A nanobody against a methyltransferase DNA binding domain protein

The target is a methylated-DNA-[protein]-cysteine S-methyltransferase DNA binding domain-containing protein: MTDETRELIWRTVARIPPGQVATYGQVAREAGLGRRARMVGRALRSLPPGSDVPWHRVVNARGEISLPASGDSGQEQRRRLQAEGIVFSDGRIDLDRFRWQPSLDELLWGPPDP

The starting nanobody, numbered sequentially along its chain: QVQLVESGGGLVQAGDSLRLSCAASGLISSLFALGWFRQAPGREREFVASILVITGITYGTDSVKGRFAISRDNAKNTMYLQMNSLKPEDTAVYYCAARTISFTGELTDYWGQGTQVTVSS

Here is the predicted structure of the unmutated complex.
């Protein structure tokens, strides 16, 4: 993964507002990477210390925290999301309620969805 | 922070081909997409084609599909619009555009000055 791709993923994640979440697949599409959701996870694991990129707002397609436990990141992610008003029910976030919905004005640069 | 310079416009006959170029410079590491828009007299600016910087995925409006092709030089920050089978209806000022995403997540659009394409019958 190139430095350019990694930074584009980080910048895409930075668009997610507090109190909203996006899936790895959604971030990949919004970064212009098609279906390459694994690249999003790899980019987030490579964030430099002290980064303000809101990595905690990225969850899996089921609305679950899926970051590896190789740090304390799973507990920290939950804590940050709850501080922003995210509600977990049975370990899952209701994506119908909390999923990031970029504005239509931000999407005018392509053909309309089919 | 991003500068766009179009070139390649001109006067051609219906049925001819023309290639527009757009050179991007400045803070290009934040580029998300490059695109072409056009504006004919008395009409609103319309989307023509775009290309996503990382994947090279392209989009094109229906009226130019099969006739126009957008591409990007991977080694340079130059985008092209190959226009084939030109029609008088394609007469417009063509604008190069860039969309960036800042490190704080802000979207910004940049526009070139435009290049005139005139297609005579």
């Amino acid at each position: 993964m190139t430095d350019e791709t990694r930074e584009l993923i980080w910048r895409t994640v930075a668009r997610i507002p507090p109190g909203q979440v996006a899936t790895y697949g959604q971030v990949a599409r919004e970064a212009g990477l098609g279906r390459r959701a694994r690249m999003v996870g790899r980019a987030l694991r490579s964030l430099p210390p002290g980064s303000d990129v809101p990595w905690h707002r990225v969850v899996n397609a089921r609305g679950e925290i899926s970051l590896p436990a190789s740090g304390d990141s799973g507990q920290e992610q939950r804590r940050r999301l709850q501080a922003e008003g995210i509600v977990f029910s049975d370990g899952r976030i209701d994506l119908d309620r909390f999923r990031w919905q970029p504005s239509l004005d931000e999407l005018l640069w392509g053909p309309p969805d089919p | 922070q991003v500068q766009l310079v179009e070139s390649g416009g001109g006067l051609v006959q219906a049925g001819d081909s023309l290639r527009l170029s757009c050179a991007a410079s400045g803070l290009i590491s934040s580029l998300f997409a490059l695109g072409w828009f056009r504006q004919a007299p008395g009409r609103e600016r319309e989307f023509v084609a775009s290309i996503l910087v990382i994947t090279g995925i392209t989009y094109g409006t229906d009226s130019v599909k099969g006739r126009f092709a957008i591409s990007r030089d991977n080694a340079k920050n130059t985008m092209y619009l190959q226009m084939n089978s030109l029609k008088p209806e394609d007469t417009a000022v063509y604008y190069c555009a860039a969309r960036t995403i800042s490190f704080t997540g802000e979207l910004t659009d940049y526009w070139g000055q435009g290049t005139q394409v005139t297609v005579s019958s």

The target site combines a helical face (Glu4, Glu7, Leu8, Arg11, Arg15), the stretch from Glu30 to Met39, and a C-terminal segment from Asp105 to Pro112 that includes Leu108 and Trp109. All structures and effects on binding are computed predictions, not measurements. Each step mutates the parent, meaning the best design so far.

Step 1. Tyrosine goes in place of Gly105 in CDR3. The starting nanobody cannot be placed reliably, so its contacts are unknown. The bottom line is poorer predicted binding. The variant has no settled position either, leaving the loss unexplained.

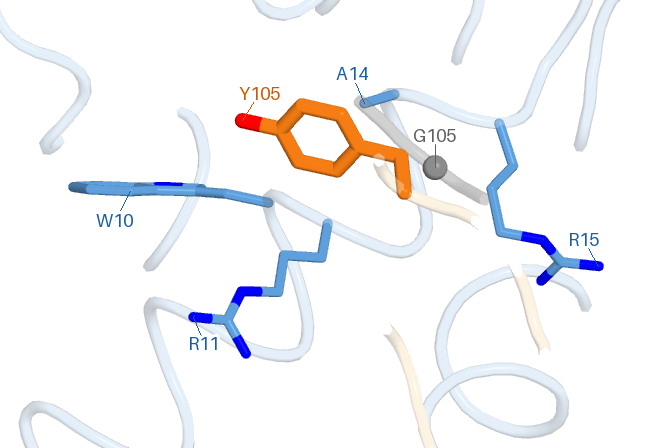
Tyrosine in place of Gly105, with the old residue gray, the new one orange, and target Trp10, Arg11, Ala14 and Arg15 blue. The close-ups each come from a single predicted structure, whose polar contacts are dashed; the description keeps to bonds found in a majority of the models.

Step 2. CDR3 takes tyrosine in place of Arg99 and leucine in place of Phe103, both without known partners. The model expects binding to fall. Placement stays uncertain, and neither mutation can be singled out.

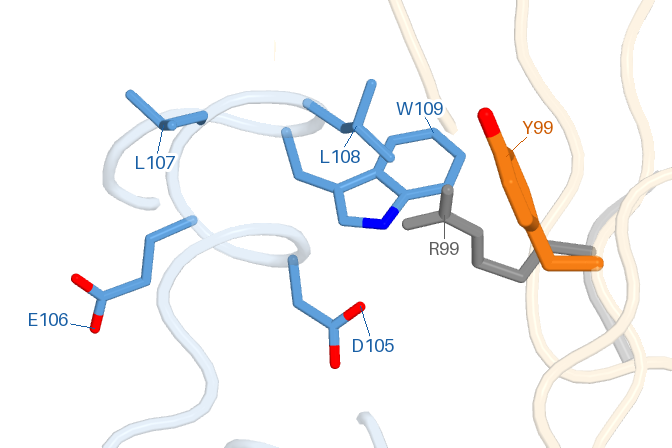
Tyrosine in place of Arg99, with target Asp105 through Trp109.

Step 3. Aspartate in place of Phe103 trades a ring with unknown contacts for a negative charge. This binder roughly matches the parent in predicted binding. There is still no dependable interface to interpret, and the parent stays.

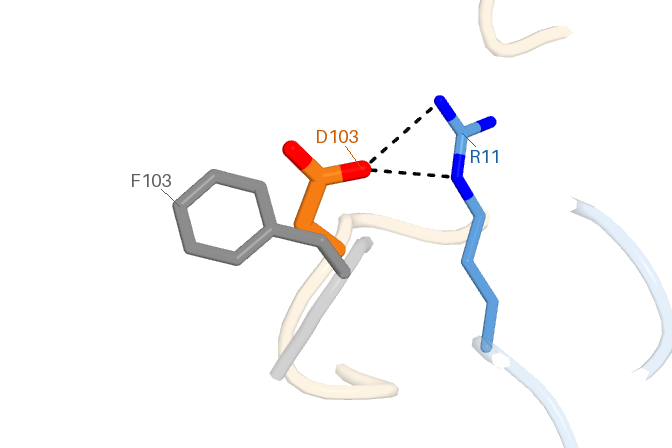
Aspartate in place of Phe103, with target Arg11.

Step 4. Leucine goes in place of Ser30 in CDR1 and valine in place of Ala98 in CDR3, neither with known contacts. The variant is predicted to be a far stronger binder and becomes the parent. A defined complex appears: Leu30 rests against target Glu7, Leu8 and Arg11, while Val98 grazes target Trp109. Leucine plausibly covers nonpolar surface on the helix that serine cannot, though the mutations are not tested separately.

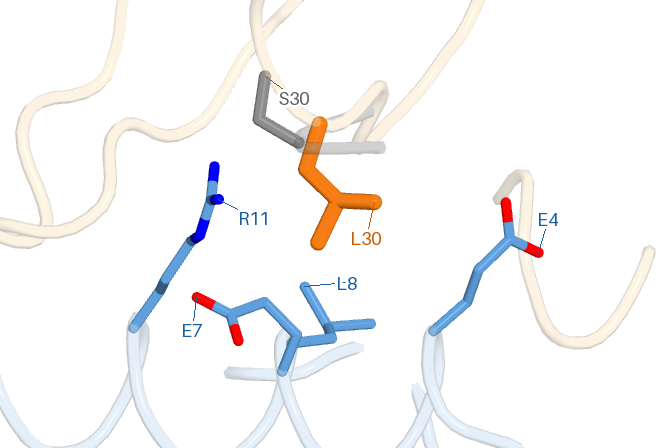
Leucine in place of Ser30, with target Glu4, Glu7, Leu8 and Arg11.

Step 5. Threonine goes in place of Ile57 (CDR2), histidine in place of Phe103 and tyrosine in place of Gly105. Ile57 has no consistent partner; the other two brush the target helix around Arg11 and Ala14. The net prediction is poorer binding. His103 hydrogen-bonds to target Arg11, and Tyr105 lies on Arg11 and Ala14, with a backbone hydrogen bond to Arg15. However, binder Ile54 shifts from target Leu8 toward Thr5 and Leu33, and binder Thr55 loses its hydrogen bond to target Gly32. That disturbance of CDR2 may outweigh the gains.

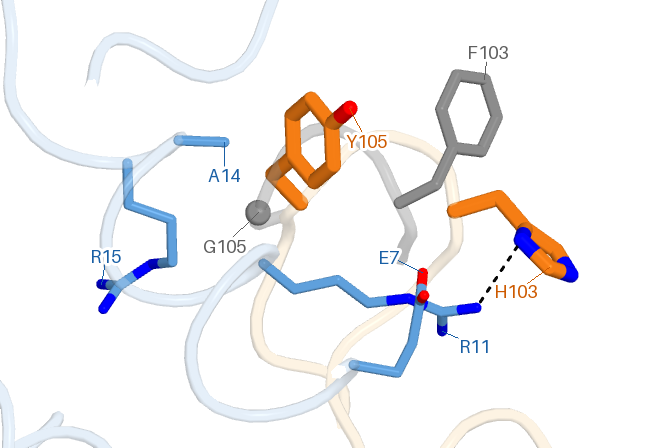
Tyrosine in place of Gly105 and histidine in place of Phe103, with target Glu7, Arg11, Ala14 and Arg15.

Step 6. Glutamate goes in place of Gly35, a CDR1 residue just within reach of target Trp109. The model expects binding to fall sharply. The complex is no longer well defined, probably because a long, charged side chain is hard to bury beside the indole ring.

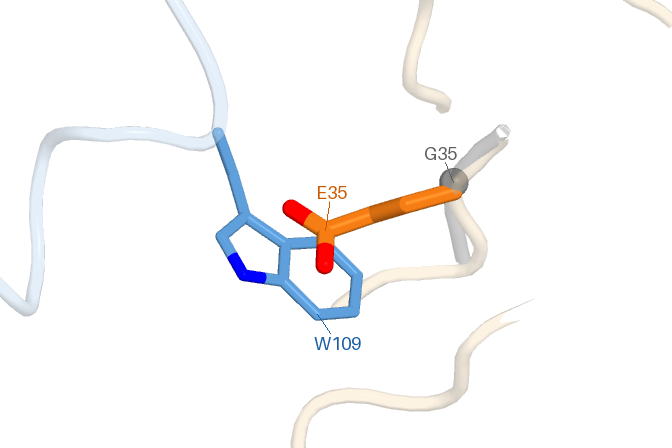
Glutamate in place of Gly35, overlaid on the parent's pose, with target Trp109.

Step 7. Leucine goes in place of Ala33 (CDR1) and glutamate in place of Ile101 (CDR3). Ala33 sits against target Trp109; Ile101 lies along target Arg11 and Arg15, with a backbone hydrogen bond to Arg11. This binder falls far short of the parent in predicted binding and has no reliable placement. Leucine may crowd the tryptophan, or glutamate may sacrifice packing despite complementing the arginines' charge.

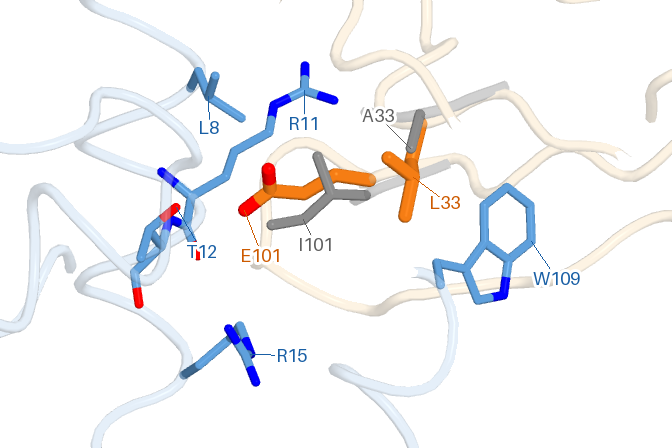
Glutamate in place of Ile101 and leucine in place of Ala33, overlaid on the parent's pose, with target Arg11, Arg15 and Trp109.

Step 8. Proline goes in place of Ser50 in CDR2, which touches target Trp109 and hydrogen-bonds to its backbone. The variant is predicted to be a far weaker binder, and its position becomes uncertain. Proline cannot donate a hydrogen bond and may also distort the strand.

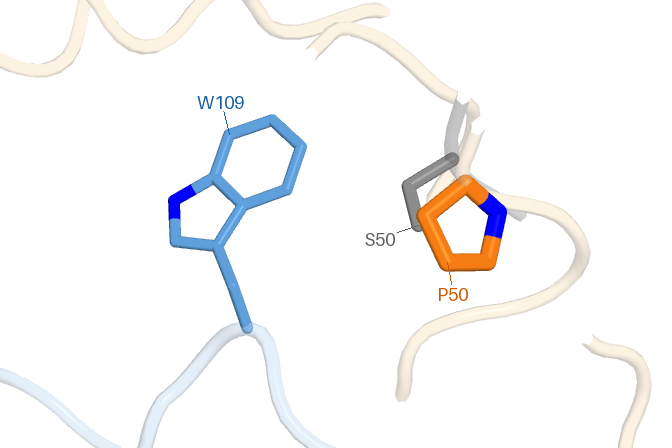
Proline in place of Ser50, with target Trp109.

Step 9. Isoleucine goes in place of Ala33, beside target Trp109, and tryptophan in place of Ile54, a CDR2 residue against target Glu4 and Leu8. The upshot is much poorer predicted binding, with no defined complex. Both mutations add bulk where surfaces already meet, so crowding at either is plausible.

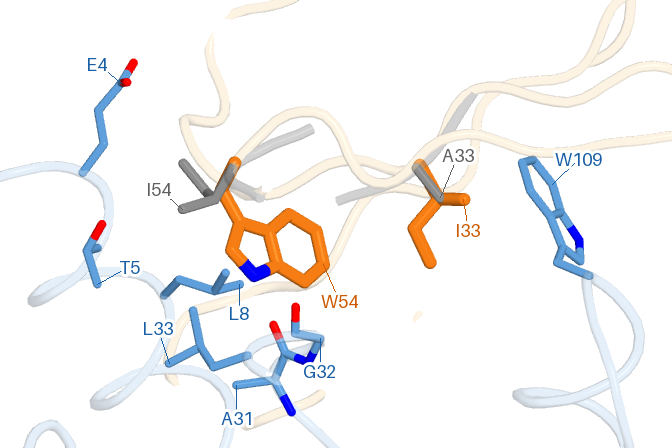
Tryptophan in place of Ile54 and isoleucine in place of Ala33, overlaid on the parent's pose, with target Glu4, Leu8, Leu33 and Trp109.

Step 10. Arginine goes in place of Phe103, which skims target Glu7, Arg11 and Ala14. The model expects binding to rise, and the mutation is kept. Arg103 skims the same residues, so contacts do not explain the gain. Attraction to Glu7 is possible, although the positive Arg11 is also nearby.

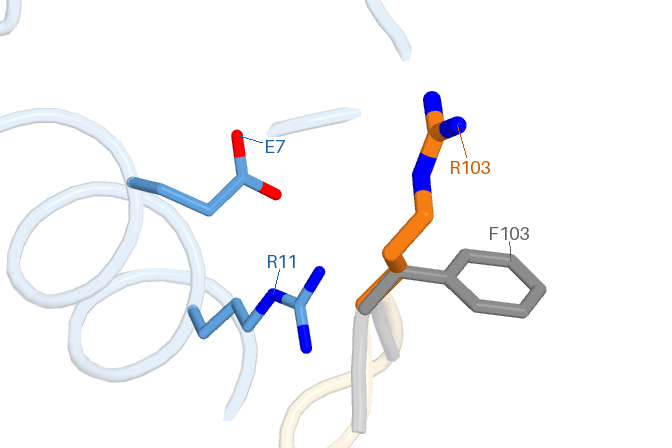
Arginine in place of Phe103, with target Glu7 and Arg11.

Step 11. Glycine goes in place of Ser102 in CDR3, which lightly touches target Arg11. This binder is predicted to do about as well as the parent, which stays. Gly102 keeps that light touch. Binder Ile101 leaves target Arg15 and binder Asp109 loses a hydrogen bond to target Trp109, apparently at little cost.

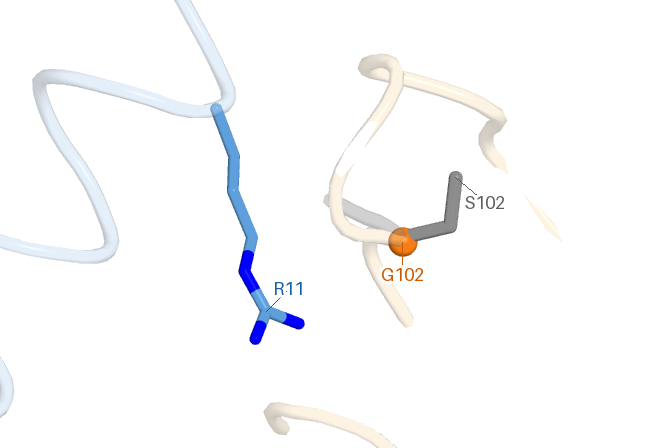
Glycine in place of Ser102, with target Arg11.

Step 12. Leucine goes in place of Phe32 (CDR1), proline in place of Ile54 and glycine in place of Ser102. Phe32 contacts target Leu8, Glu30 and Ala31; Ile54 contacts target Glu4, Leu8 and Leu33; Ser102 grazes target Arg11. The variant is predicted to be a much stronger binder and becomes the parent. Leu32 bridges target Ala31 and Leu108, and Pro54 fits against target Leu8, Gly32 and Leu33. Binder Leu52 and Thr55 reach target Leu108 and Arg36 respectively, and binder Arg99 hydrogen-bonds to the target's Asp105 backbone. Glycine alone was neutral, so the gain probably involves position 32, 54 or both, where more compact residues may allow closer seating.

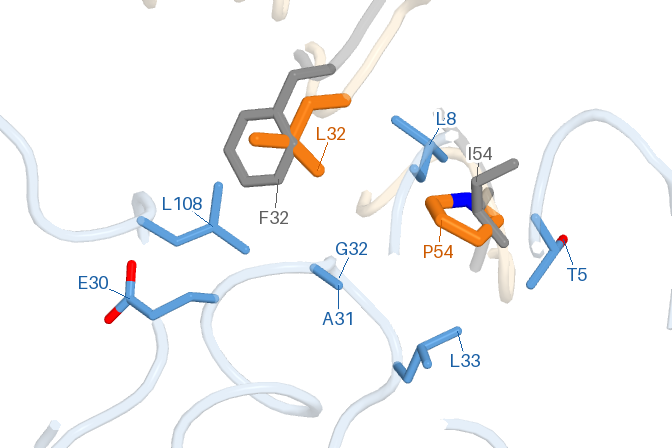
Proline in place of Ile54 and leucine in place of Phe32, with target Leu8, Glu30 through Leu33, and Leu108.

Step 13. Serine goes in place of Leu30, lysine in place of Thr55 (CDR2) and leucine in place of Arg103. Leu30 covers target Glu4, Glu7, Leu8 and Arg11, on the helix that Arg103 only brushes. Thr55 meets target Leu33 and Arg36 and hydrogen-bonds to the Gly32 backbone. The bottom line is far poorer predicted binding, without a dependable placement. Lost helix packing and repulsion between lysine and target Arg36 are both plausible causes.

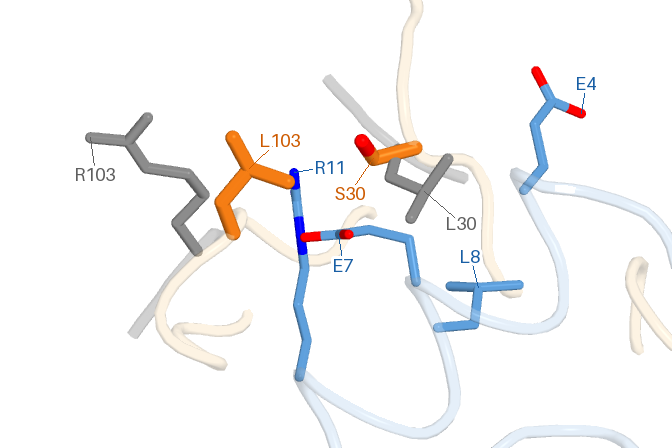
Serine in place of Leu30 and leucine in place of Arg103, overlaid on the parent's pose, with target Glu4, Glu7, Leu8 and Arg11.

Step 14. Isoleucine goes in place of Leu30 on the target helix, tyrosine in place of Val98 and asparagine in place of Gly102. Val98 and Gly102 graze target Trp109 and Arg11 respectively. The model expects binding to fall. The light contacts persist, but Ile30 misses target Glu4. Its branching near the backbone may fit less well, though any of the mutations could contribute.

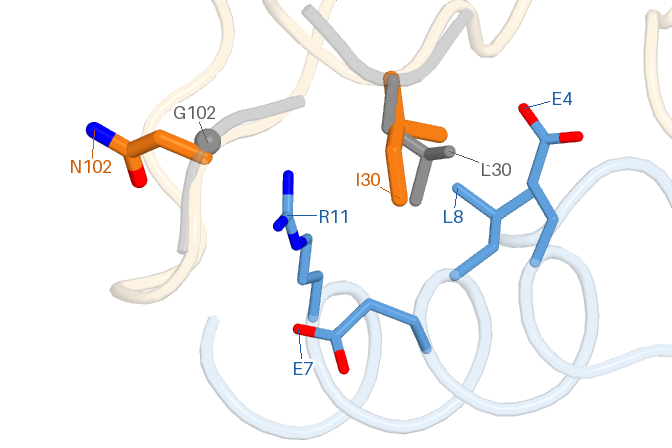
Isoleucine in place of Leu30 and asparagine in place of Gly102, with target Glu4, Glu7, Leu8 and Arg11.

Step 15. Tryptophan goes in place of Leu30 on that helix, valine in place of Ile57 and tyrosine in place of Gly102. Ile57 brushes target Leu33 and Gly34, and Gly102 brushes target Arg11. This binder is predicted to underperform the parent. Trp30 keeps leucine's partners, but Val57 has no consistent contact, binder Pro54 leaves target Leu33, and binder Arg103 approaches the like-charged target Arg11. The added bulk may shift the nanobody.

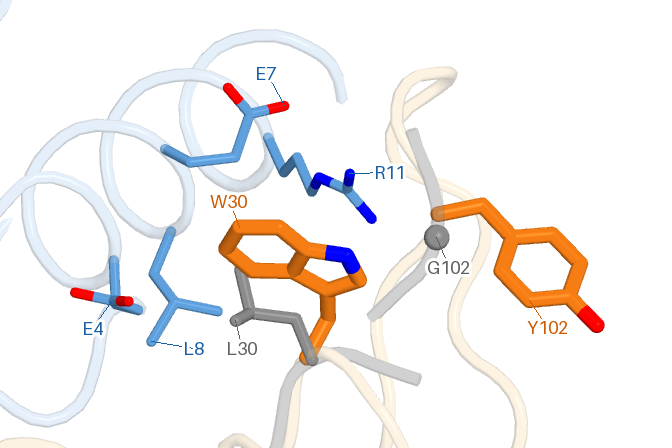
Tryptophan in place of Leu30 and tyrosine in place of Gly102, with target Glu4, Glu7, Leu8 and Arg11.

Step 16. Arginine goes in place of Leu30, which lies among target Glu4, Glu7, Leu8 and Arg11. The variant is predicted to be a far weaker binder and cannot be placed reliably. Despite the glutamates, this patch seems to need nonpolar cover, and target Arg11 may repel the new charge.

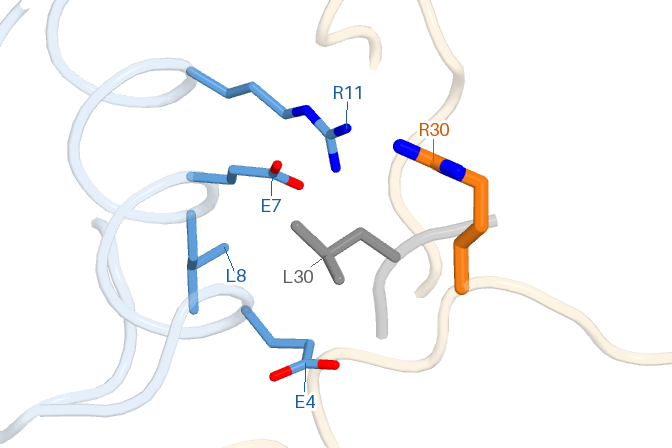
Arginine in place of Leu30, with target Glu4, Glu7, Leu8 and Arg11.

Step 17. Leucine goes in place of Thr55, which contacts target Leu33 and Arg36 and hydrogen-bonds to the Gly32 backbone. The net prediction is improved binding, and the mutation is kept. Leu55 gives up the hydrogen bond, retains the packing and reaches target Met39. Binder Leu52 and Ile57 settle against target Pro111 and Leu33 respectively. The broader hydrophobic contact apparently outweighs the lost bond.

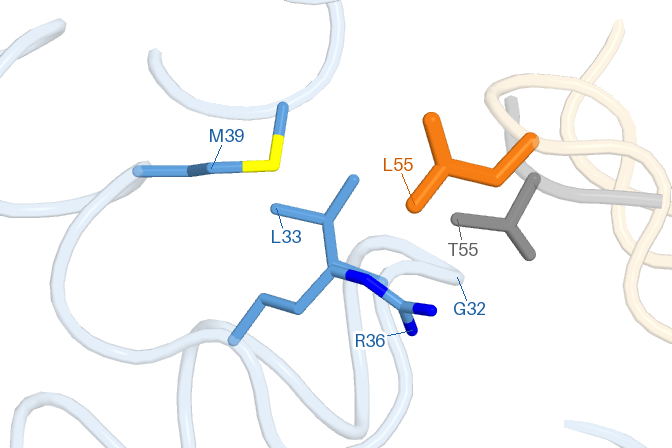
Leucine in place of Thr55, with target Gly32, Leu33, Arg36 and Met39.

Step 18. Asparagine goes in place of both Leu52 (CDR2) and Gly102. Leu52 spans target Gly32, Leu108 and Pro111, while Gly102 skims target Arg11. The model expects binding to fall steeply. Asn102 still skims Arg11, but Asn52 trades its packing for a hydrogen bond to the target's Gly32 backbone. Binder Leu32, Ser50 and Pro54 also lose packing, suggesting that a polar residue at 52 loosens the hydrophobic cluster.

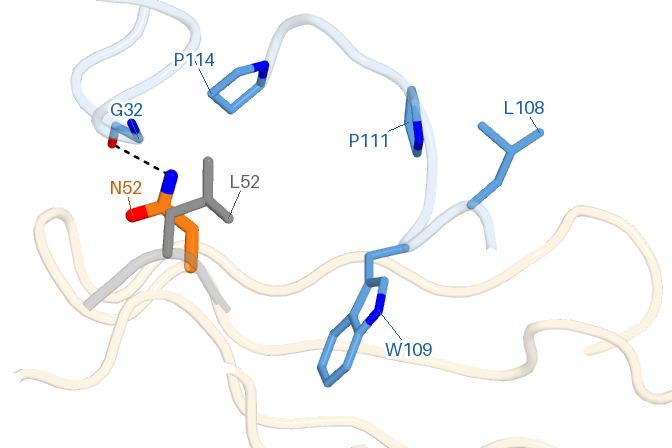
Asparagine in place of Leu52, with target Gly32, Leu108, Trp109 and Pro111.

The best design overall comes from step 17 and carries Leu30, Leu32, Pro54, Leu55, Val98, Gly102 and Arg103: QVQLVESGGGLVQAGDSLRLSCAASGLISLLLALGWFRQAPGREREFVASILVPLGITYGTDSVKGRFAISRDNAKNTMYLQMNSLKPEDTAVYYCAVRTIGRTGELTDYWGQGTQVTVSS

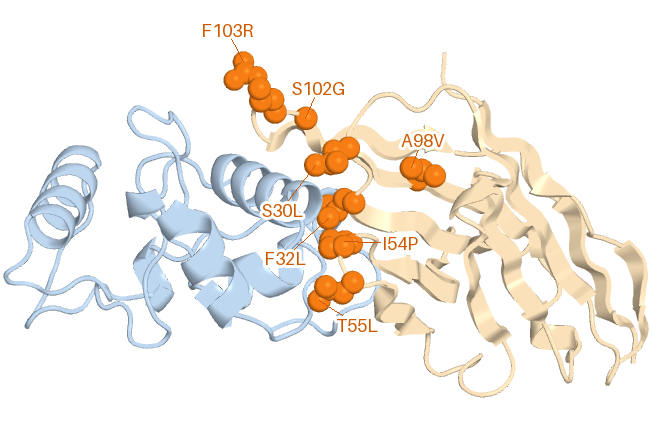
The final complex, with the target pale blue, the binder pale orange and side chains that differ from the start as orange spheres.

The predictions favor medium-sized nonpolar side chains across this site. Binder Leu30 covers the helix around target Leu8. Binder Leu32 and Leu52 bridge target Ala31 and Gly32 to Leu108, while binder Pro54, Leu55 and Ile57 gather around target Leu33.

Target Trp109 is cradled by binder Ala33, Ser50, Ala97, Arg99 and Asp109 and framework Phe37 and Phe47. It appears to need small binder residues at 33 and 35 and a hydrogen-bonding one at 50. In CDR3, Arg99 bonds to the target backbone from Asp105 to Leu107, Ile101 lies along target Arg11 and Arg15, and arginine is favored over phenylalanine at the peripheral position 103.

The predictions argue against crowding the target's tryptophan, putting proline at binder position 50, and replacing nonpolar packing with charged or polar groups, most clearly at 30 and probably at 52 and 101, even when a complementary partner is close by.